# Reading a Nanobody Interface on an ANTAR Domain, Replacement by Replacement

## The target and its site

The target is an ANTAR domain-containing protein from Intrasporangiaceae; the sequence used may be only one domain of it. ANTAR domains are best known as RNA-binding modules in bacterial proteins that regulate transcription termination.

Target sequence: MEPHVVAGTSPRDGVDTVFGAADDTDDHLTPVETYLLEALERLDAAESRALQLEAALAHSRDIGAAIGILMALRRLTREEAFDDLRRASMARNVKLHLLALEVVETGSISRG

The binder is a nanobody, a single antibody domain that reaches its target mainly through three loops, CDR1, CDR2 and CDR3. Residues in both chains are numbered sequentially along the sequences shown.

Starting nanobody: EVQLVESGGGLVQAGGSLRLSCVASGIILEYSLLAWYRQPPGNERDWVATIFSGFKFYADSVKGRFTVSRDNAKNTLYLQMNSLEPEDTATYYCWDDDNNIWGQGTLVTVSS

Co-folded model of the target and the binder:
């Protein structure tokens, strides 16, 4: 279903929603229709935020673990371990959480 | 969609203070790794500070003078800059690791 014209504008101004001939379709939403559309938008936004949170938490855990691994294996302070990770990330133009994951999986920064 | 907008830059005399803000949208600050970088005129972009979870990391050149912080309720990252020196003159950018996204920058000029 494509968007369509309200009185005074075109549908894109603006093509179809709900069918057929070249007549103008009434764009007026009922209160129930408005409520349902708003509810669906809120649900979609909430799901997107939840997925974003899950990813951020996983990245945070990987970064923390990588710092700890580098501290132990290279006998570094927390600041030094972070600095090693940051420098490698910038030098390779690789997201820091992805480099952290490499450290978690291999125990090292493969180049850097 | 992730968006970062810096503000608070301006002209300040040496020894003075400024507070920069970076308003983030589309990310959850508490779990995100966020950083400040700066680009002095005619030079490469330099790392300034990072906040990650409860940890804060600083470049040696700014330790003791700059403080990074965040306000989760306002979804905002801050850089408090004290004891400013002419060498701190630069465009300051915030950066988000998860998406490798930079803000547009805010200019800080420190005069003698």
């Amino acid at each position: 279903m494509e968007p369509h014209v309200v009185a005074g504008t075109s549908p894109r101004d603006g093509v179809d929603t709900v069918f057929g001939a070249a007549d103008d379709t009434d764009d007026h939403l009922t209160p129930v229709e408005t409520y349902l559309l708003e509810a669906l938008e809120r649900l979609d936004a909430a799901e997107s935020r939840a997925l974003q949170l899950e990813a951020a938490l996983a990245h945070s855990r990987d970064i923390g673990a990588a710092i700890g691994i580098l501290m132990a294996l290279r006998r570094l302070t927390r600041e030094e371990a972070f600095d090693d990770l940051r420098r490698a990330s910038m030098a390779r133009n690789v997201k820091l959480h992805l480099l952290a994951l490499e450290v978690v999986e291999t125990g090292s920064i493969s180049r850097g | 969609e992730v968006q970062l907008v810096e503000s608070g830059g301006g002209l300040v005399q040496a020894g003075g203070s400024l507070r920069l803000s970076c308003v983030a949208s589309g990310i959850i600050l508490e779990y995100s790794l966020l950083a400040w970088y700066r680009q002095p005129p005619g030079n490469e972009r330099d790392w300034v500070a990072t906040i990650f979870s409860g940890f804060k990391f600083y470049a040696d050149s700014v330790k003791g003078r700059f403080t990074v912080s965040r306000d989760n309720a306002k979804n905002t990252l801050y850089l408090q800059m004290n004891s400013l020196e002419p060498e701190d003159t630069a465009t300051y950018y915030c950066w988000d690791d998860d998406n490798n996204i930079w803000g547009q920058g805010t200019l800080v000029t420190v005069s003698s």

Both the structures and the verdicts on binding are computed: each verdict comes from how well the interface scores in a predicted structure, and nothing here has been measured.

The site lies mostly on target helices, with a short loop at one edge. Target Leu53, Ala56, Leu57, Ile63, Ile67 and Phe82 offer greasy surface. Around them sit polar and charged groups: Arg49, Gln52, His59, Ser60, Arg78, Glu79, Asp83 and Arg86 on the helices, Asn93 and Lys95 in the loop. A binder must therefore cover hydrophobic ground while meeting the charges at its margins.

In the starting model, CDR1 lies along Leu53, Ala56 and Leu57 through binder Tyr31. CDR2 places Phe52 near Ser60 and Ile63, and Phe57 beside Arg78, Glu79 and Phe82. CDR3 brings Asp97 and Asp98 to the region of His59, Lys95 and Leu96. Each variant below is compared with the running best, the most favorable design up to that point.

## F55M with K56I

This variant changes two neighbors in CDR2, Phe55 to methionine and Lys56 to isoleucine. It comes out ahead of the starting design in the prediction and becomes the running best. Phe55 rests on target Arg78, and Met55 keeps that contact. Lys56 has no steady partner on the target, and neither does Ile56. Elsewhere, binder Phe52 gains Phe82 but leaves Gly64, and the salt bridge from binder Lys63 to target Glu79 is lost. These contacts do not account for the gain, and the pair cannot be separated.

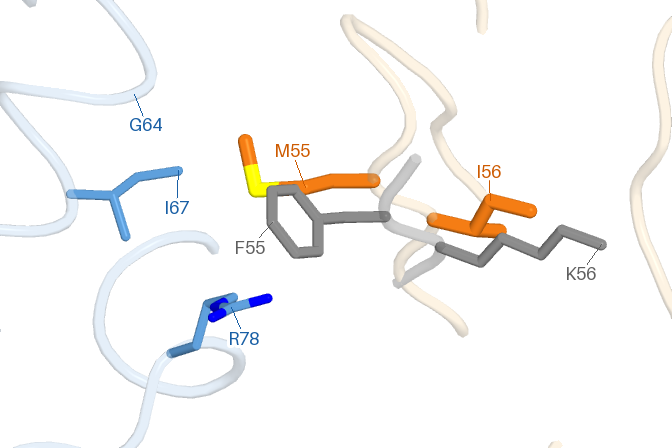
Replacements F55M and K56I near target Gly64, Ile67 and Arg78, with the old side chains in gray, the new ones in orange and the target's residues in blue. Only one of the repeated predictions is pictured each time, with dashes for its possible hydrogen bonds; a bond that most other predictions lack is treated as absent in the text.

## Y31F with S53E

Here Tyr31 in CDR1 becomes phenylalanine and Ser53 in CDR2 becomes glutamate. The variant is predicted to bind more weakly, so the running best stands. Tyr31 touches target Leu53, Ala56 and Leu57, and its backbone hydrogen-bonds to Ser60. Phe31 keeps the two leucines but loses Ala56 and the backbone bond. Ser53 only grazes Ser60, whereas Glu53 forms a hydrogen bond with it. Binder Asn100 gains Lys95, while Phe52 loses Phe82. A likely cost is placing a full charge close to greasy Ala56 and Leu57, although the two replacements are not tested apart here.

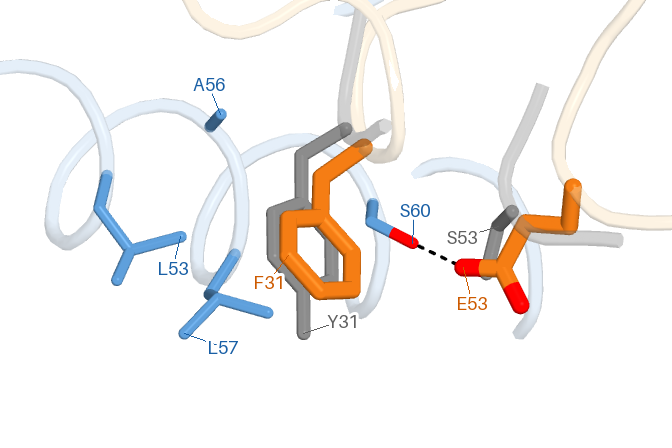
Replacements Y31F and S53E beside target Leu53, Ala56, Leu57 and Ser60.

## S53N

Ser53 alone is replaced, this time by asparagine, which is polar but uncharged. The prediction puts the variant level with the running best, which is kept. Where Ser53 makes only slight contact with target Ser60, Asn53 both hydrogen-bonds to it and lies against it. The new bond brings no visible benefit. One plausible reason is that a polar side chain gives up water to make such a bond, so the net gain can be small.

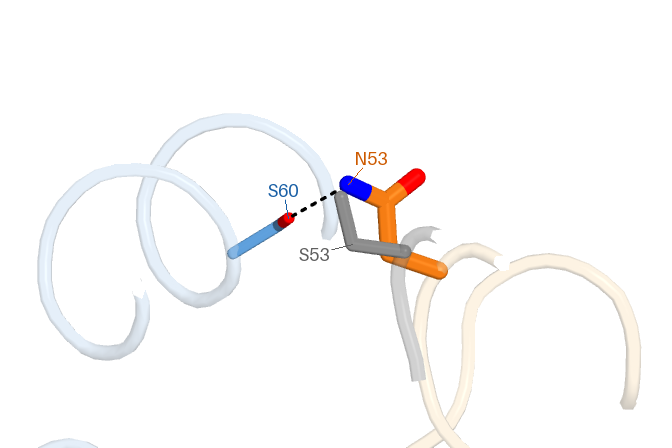
Replacement S53N facing target Ser60.

## I28T with Y31F

Both replacements fall in CDR1: Ile28 becomes threonine, and Tyr31 again becomes phenylalanine. This variant is predicted to bind more tightly and is the new running best. Ile28 lies on target Arg49 and Leu53, while Thr28 merely brushes Gln52. Tyr31 covers Leu53, Ala56 and Leu57 and has its backbone bond to Ser60; Phe31 settles on Gln52 and Leu53. Binder Trp95 gains Met90, whereas Phe52 loses Ile67 and Asp97 loses its contact with Leu96's side chain.

On balance the contact list looks thinner, so it does not explain the improvement. It does show that Y31F is compatible with a better design, though the credit cannot be divided between the two positions.

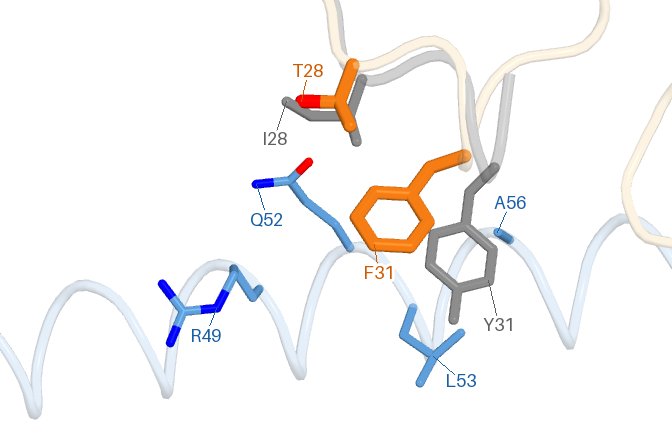
Replacements I28T and Y31F near target Arg49, Gln52, Leu53 and Ala56, with the old binder laid onto the new pose.

## F52V with S53D

Two adjacent CDR2 residues change, Phe52 to valine and Ser53 to aspartate. The variant comes out behind the running best, which does not move. Phe52 spans target Ser60, Ile63 and Phe82; Val52 reaches only Ile63. Asp53 gains a hydrogen bond to Ser60. In CDR1, Thr28 picks up Leu53, Phe31 trades Gln52 for Leu57, and Leu33 gains Ile63, while Trp95 loses Met90. The smaller valine probably leaves greasy surface uncovered that the new polar bond does not repay, but the effects of the two replacements remain mixed.

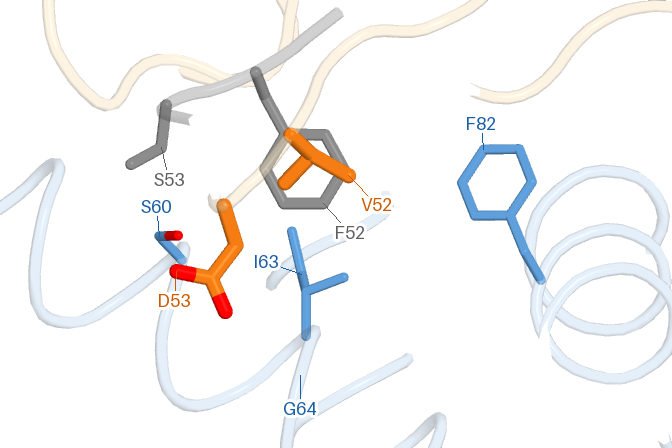
Replacements F52V and S53D around target Ser60, Ile63, Gly64 and Phe82.

## F57I with D97N

Phe57, in CDR2, becomes isoleucine, and Asp97, in CDR3, becomes asparagine. This variant is predicted to bind far more weakly, and the running best is retained. Phe57 touches target Arg78, Glu79 and Phe82; Ile57 holds on to Phe82 and adds Asp83 but loses the other two. Asp97 sits against Lys95 and hydrogen-bonds to the backbone of Leu96, while Asn97 has only slight contact with Leu96.

The whole binder also shifts on the target. Leu33 and Met55 move onto Phe82 and Phe52 onto Ile67, as Trp47 leaves Phe82, Tyr37 leaves Met90 and Phe31 leaves Gln52. Losing an aromatic ring on one side and a negative charge near Lys95 on the other may both contribute; the variant cannot say which matters more.

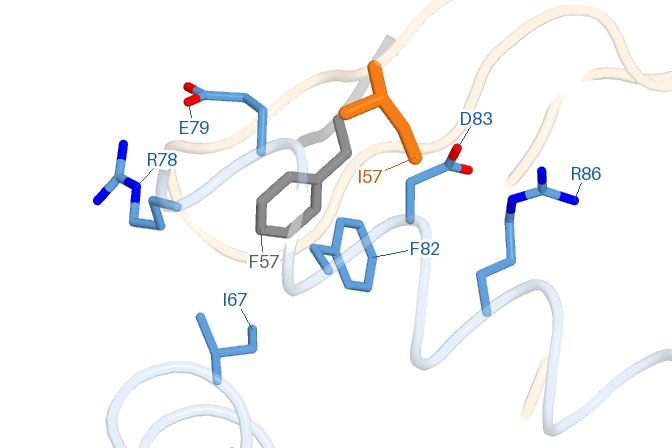
Replacement F57I among target Ile67, Arg78, Glu79, Phe82, Asp83 and Arg86.

## F31V with D97K

Phe31 in CDR1 is replaced by valine, and Asp97 in CDR3 by lysine, which reverses its charge. The variant falls far behind in the prediction, leaving the running best in place. Phe31 lies on target Gln52 and Leu53; the shorter Val31 keeps only Leu53. Asp97 loses both its contact with Lys95 and its bond to Leu96's backbone, and Lys97 makes only passing contact with Ser89, Met90, Val94 and Leu96. A positive side chain near the target's own Lys95 should be unfavorable, but the smaller residue at position 31 may share the blame.

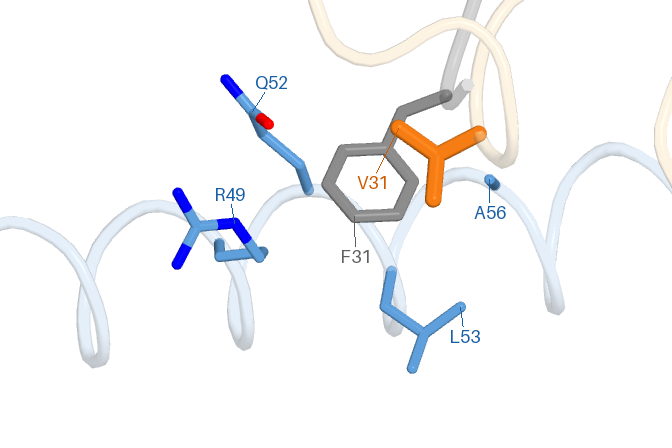
Replacement F31V near target Arg49, Gln52, Leu53 and Ala56.

## F31M with F52W

Phe31 becomes methionine and Phe52 becomes tryptophan, so both positions stay hydrophobic. Even so, the variant is predicted to bind more weakly, and the running best holds. Met31 keeps target Leu53 and swaps Gln52 for Leu57. Trp52 keeps Ser60 and Ile63, adds Gly64 and Ile67, and gains a hydrogen bond to Ser60, but gives up Phe82.

Around them, Thr28 gains Gln52, partly through a backbone hydrogen bond, and Glu30 gains Leu53. Trp95 loses Met90, and Asp98 loses its backbone bond to Lys95. The contacts do not clearly explain this result, which is a useful caution: a larger side chain with more neighbors need not give a better predicted interface.

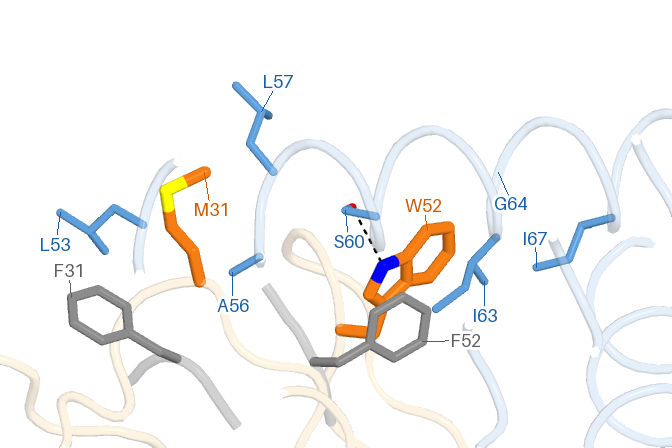
Replacements F31M and F52W near target Leu53, Ala56, Leu57, Ser60, Ile63, Gly64 and Ile67.

## F31K with S53H

Phe31 becomes lysine, and Ser53 becomes histidine. The prediction places this variant far behind the running best, which is carried forward unchanged. Phe31 contacts target Gln52 and Leu53, and Lys31 retains only Leu53. At position 53, histidine improves on serine's slight touch by resting on Ser60. Exchanging an aromatic ring for a charged chain over greasy Leu53 is a plausible source of the loss, with the histidine's share unknown.

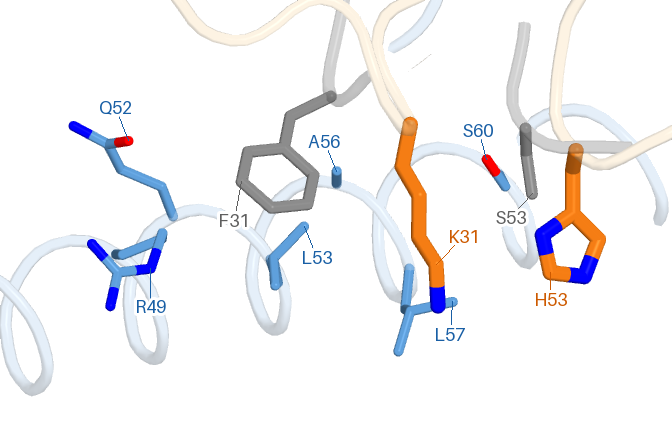
Replacements F31K and S53H beside target Arg49, Gln52, Leu53, Ala56, Leu57 and Ser60.

## S53L

Ser53 is again replaced on its own, now by leucine. The variant comes out ahead in the prediction and becomes the running best. Ser53 does little more than graze target Ser60; Leu53 turns to Ala56 and Leu57 instead. Phe52 gains Ala56 and His59, and binder Tyr37 gains a hydrogen bond to Arg86. In exchange, Phe57 loses Glu79 and Asp98 loses its backbone bond to Lys95.

Because this is a single replacement, the improvement belongs to it. The likely reason is simple: a greasy side chain suits the greasy Ala56 and Leu57 better than a small polar one does.

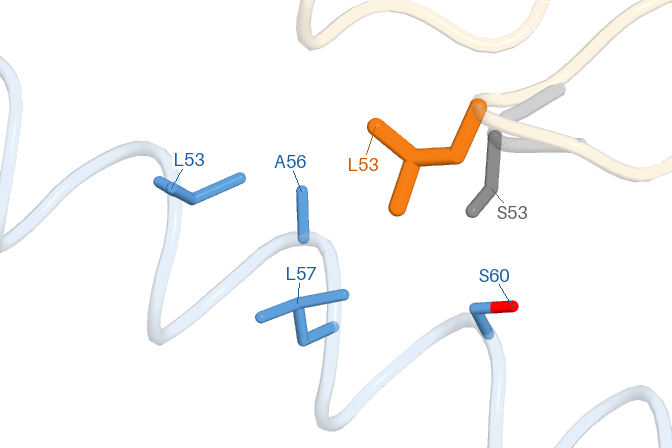
Replacement S53L near target Leu53, Ala56, Leu57 and Ser60.

## I56L

Ile56, in CDR2, becomes leucine, a side chain of the same size and greasiness. The two designs are level in the prediction, and the running best is kept. Ile56 makes slight contact with target Arg78, and Leu56 adds a hydrogen bond to Arg78 through its backbone. So conservative a change would be expected to matter little.

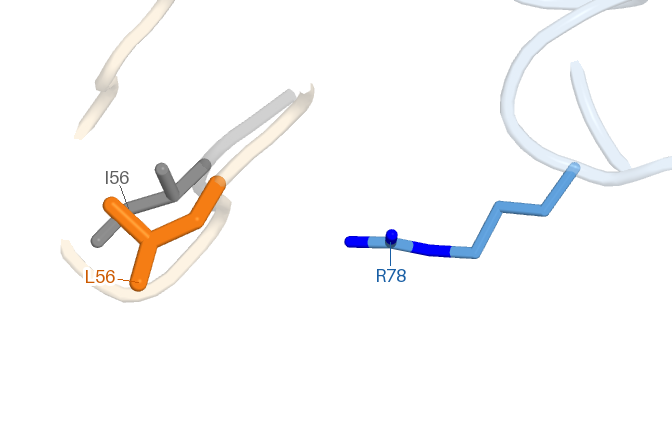
Replacement I56L next to target Arg78.

## Y58F

Tyr58, at the end of CDR2, loses its hydroxyl group and becomes phenylalanine. Predicted binding is essentially unchanged, and the running best stays. Neither Tyr58 nor Phe58 has a steady contact with the target, which fits the absence of any effect.

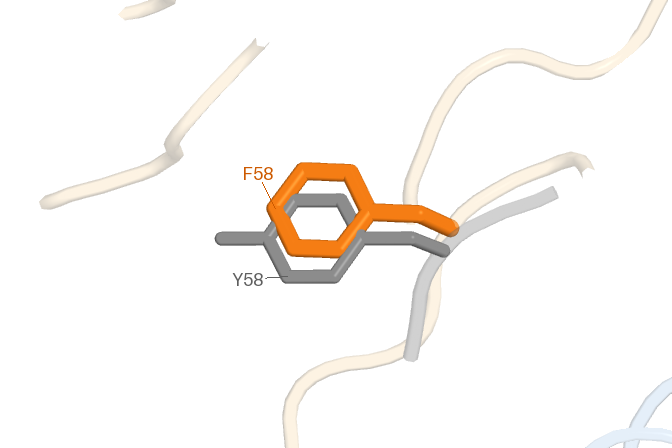
Replacement Y58F, with no target residue close enough to be drawn.

## F31N with F57Q

Two aromatic residues give way to polar amides, Phe31 to asparagine and Phe57 to glutamine. The variant is predicted to bind far more weakly, so the running best remains. Phe31 now rests on target Arg49, Gln52 and Leu53, and Phe57 on Ile67, Arg78 and Phe82. With both replaced, the model no longer settles on a reliable way of docking, so the new contacts cannot be read. Loss of hydrophobic cover at two places is a reasonable explanation, though not one that separates them.

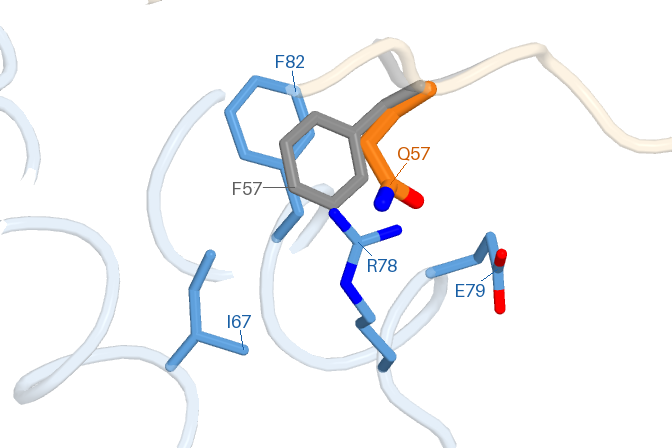
Replacement F57Q near target Ile67, Arg78, Glu79 and Phe82, with the variant laid onto the earlier design's pose.

## I56T with F57K

In CDR2, Ile56 becomes threonine and Phe57 becomes lysine. Again the variant falls far behind in the prediction, and the running best is unchanged. Ile56 has only its slight contact with target Arg78, while Phe57 covers Ile67, Arg78 and Phe82. No trustworthy docked arrangement is predicted for the variant. Lysine brings a positive charge toward Arg78 and removes the ring that covers Ile67 and Phe82, which probably hurts, but threonine's part is not isolated.

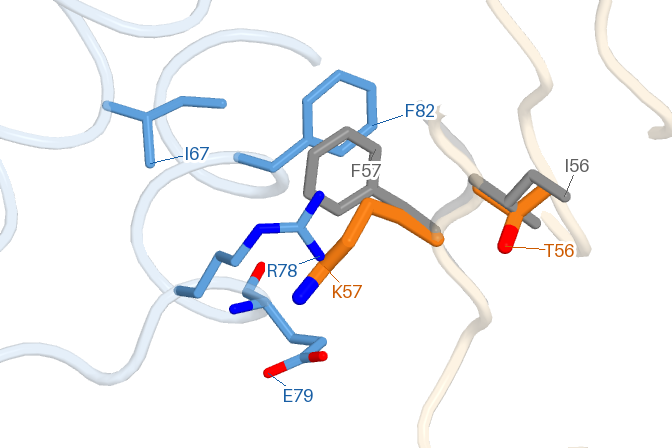
Replacements I56T and F57K near target Ile67, Arg78, Glu79 and Phe82, with the variant laid onto the earlier design's pose.

## T28L

Thr28 in CDR1 is replaced by the larger, greasier leucine. This variant draws level with the running best in the prediction and does not displace it. Both residues only skim target Gln52, and Phe57 regains Glu79. With so little contact at position 28 before or after, a neutral result is unsurprising.

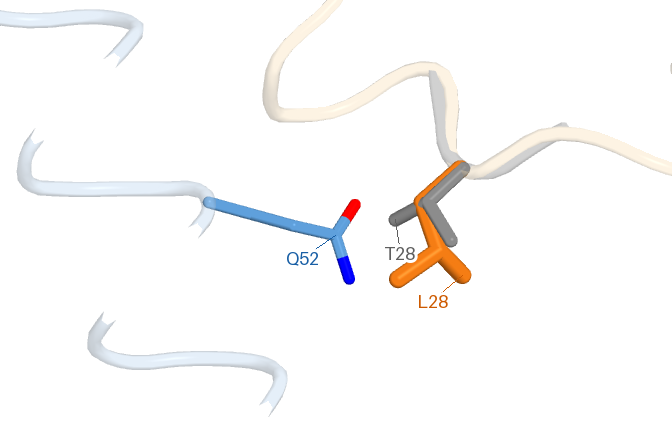
Replacement T28L beside target Gln52.

## E30W with D97G

Glu30 in CDR1 becomes tryptophan, and Asp97 in CDR3 becomes glycine. The variant is predicted to bind far more weakly, and the running best is kept. In that design Glu30 forms a salt bridge with target Arg49, while Asp97 lies against Lys95 and hydrogen-bonds to Leu96's backbone. The variant has no dependable docked model to compare. Both replacements remove a negative charge that faces a positive target residue, which may explain the loss without showing how it divides.

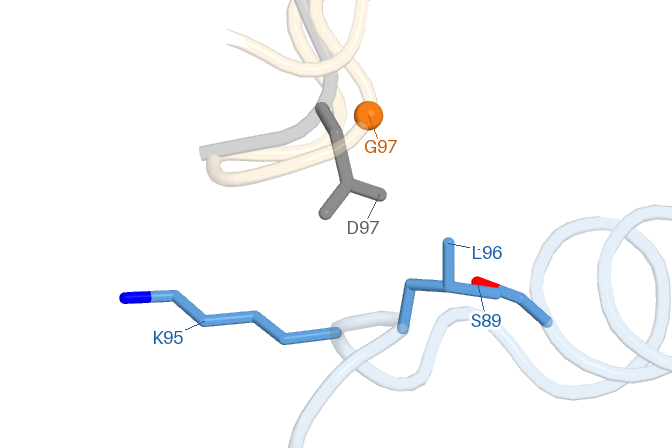
Replacement D97G near target Ser89, Lys95 and Leu96.

## L33E with F57G

Leu33 in CDR1 becomes glutamate, and Phe57 in CDR2 becomes glycine. The prediction sets the variant far behind, and the running best stands. Glu33 still lies on target Leu96, as Leu33 does. Phe57 loses Ile67 and Arg78, and Gly57 retains only faint contact with Phe82 and Asp83. Met55 moves from Ser60 to Phe82, Trp47 leaves Phe82, and Glu30's salt bridge with Arg49 is lost. Glycine has no side chain to fill the space left by the ring, a likely part of the loss; the buried charge at position 33 may be another.

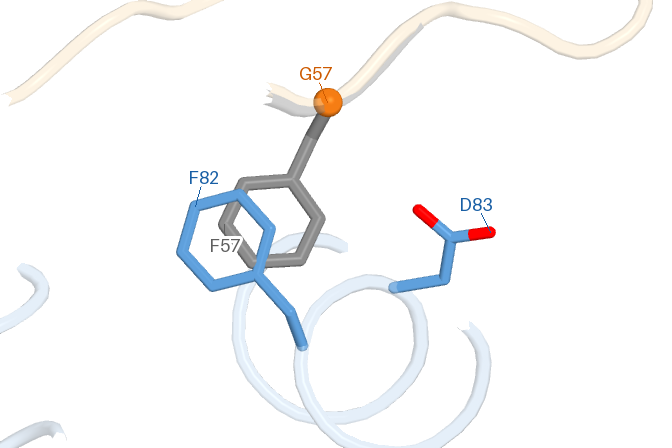
Replacement F57G near target Phe82 and Asp83, with the old binder laid onto the new pose.

## I56Y with F57D

Ile56 becomes tyrosine and Phe57 becomes aspartate. This variant, too, is predicted to bind far more weakly and leaves the running best as it was. Ile56 has little to lose beyond its light touch on target Arg78, but Phe57 gives up Ile67, Arg78 and Phe82. No docked arrangement is predicted with confidence. Aspartate might have suited Arg78, yet it cannot replace greasy cover and also lies near acidic Glu79 and Asp83. Tyrosine's contribution stays open.

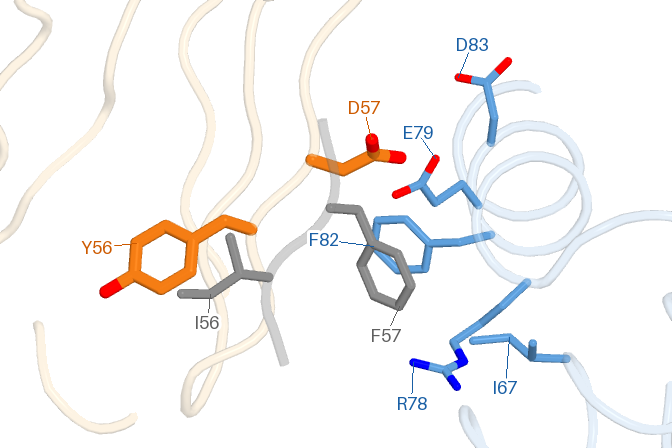
Replacements I56Y and F57D near target Ile67, Arg78, Glu79, Phe82 and Asp83.

## The best design

The overall best is the design that S53L produced. It carries I28T, Y31F, S53L, F55M and K56I relative to the start, and it is predicted to bind far more tightly than the starting nanobody.

Best design: EVQLVESGGGLVQAGGSLRLSCVASGITLEFSLLAWYRQPPGNERDWVATIFLGMIFYADSVKGRFTVSRDNAKNTLYLQMNSLEPEDTATYYCWDDDNNIWGQGTLVTVSS

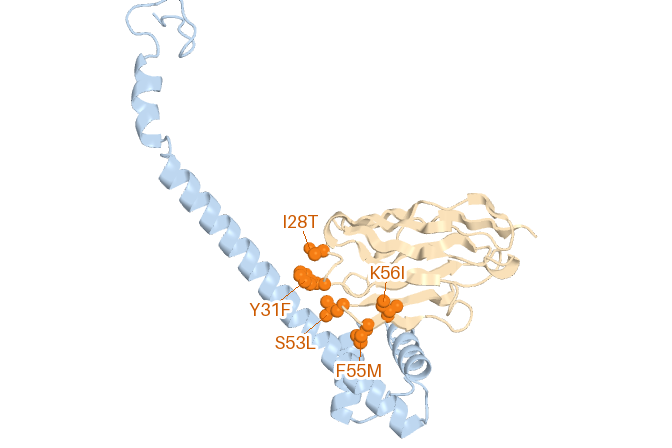
The whole complex of the best design, target in pale blue and binder in pale orange, with the side chains that differ from the start shown as orange spheres.

## What this target wants from a binder

The predictions favor a hydrophobic CDR2 set against the target's helices. Position 53 gives the clearest lesson, because two replacements were tested there alone: leucine, over Ala56 and Leu57, improves the prediction, while asparagine, bonded to Ser60, leaves it level. Glutamate, aspartate and histidine appear only in weaker variants, always with a partner.

At position 57 the predictions favor phenylalanine, which covers Ile67, Arg78 and Phe82. Isoleucine, glutamine, lysine, glycine and aspartate all accompany large losses. Each came with a second replacement, so the case is strong but not isolated. Phenylalanine also looks preferable at position 52, where valine and tryptophan appear in weaker variants, again with partners.

In CDR1, an aromatic residue at position 31 suits Leu53 and its surroundings. Phenylalanine belongs to the best design, whereas valine, methionine, lysine and asparagine occur only in variants that fall behind, none of them tested alone. Glu30 is worth keeping for its salt bridge to Arg49, and Leu33 for its contact with Leu96, although each was replaced only once and in company.

In CDR3, the predictions favor aspartate at position 97, beside Lys95 and bonded to Leu96's backbone. Asparagine, lysine and glycine all coincide with large losses, alongside other changes. Positions 28, 56 and 58 are more forgiving: threonine or leucine at 28, isoleucine or leucine at 56, and tyrosine or phenylalanine at 58 make little predicted difference.

What the predictions advise against is putting polar or charged side chains where the binder covers greasy helix, removing acidic ones that face Arg49 and Lys95, and assuming that an extra hydrogen bond or a bulkier ring must help.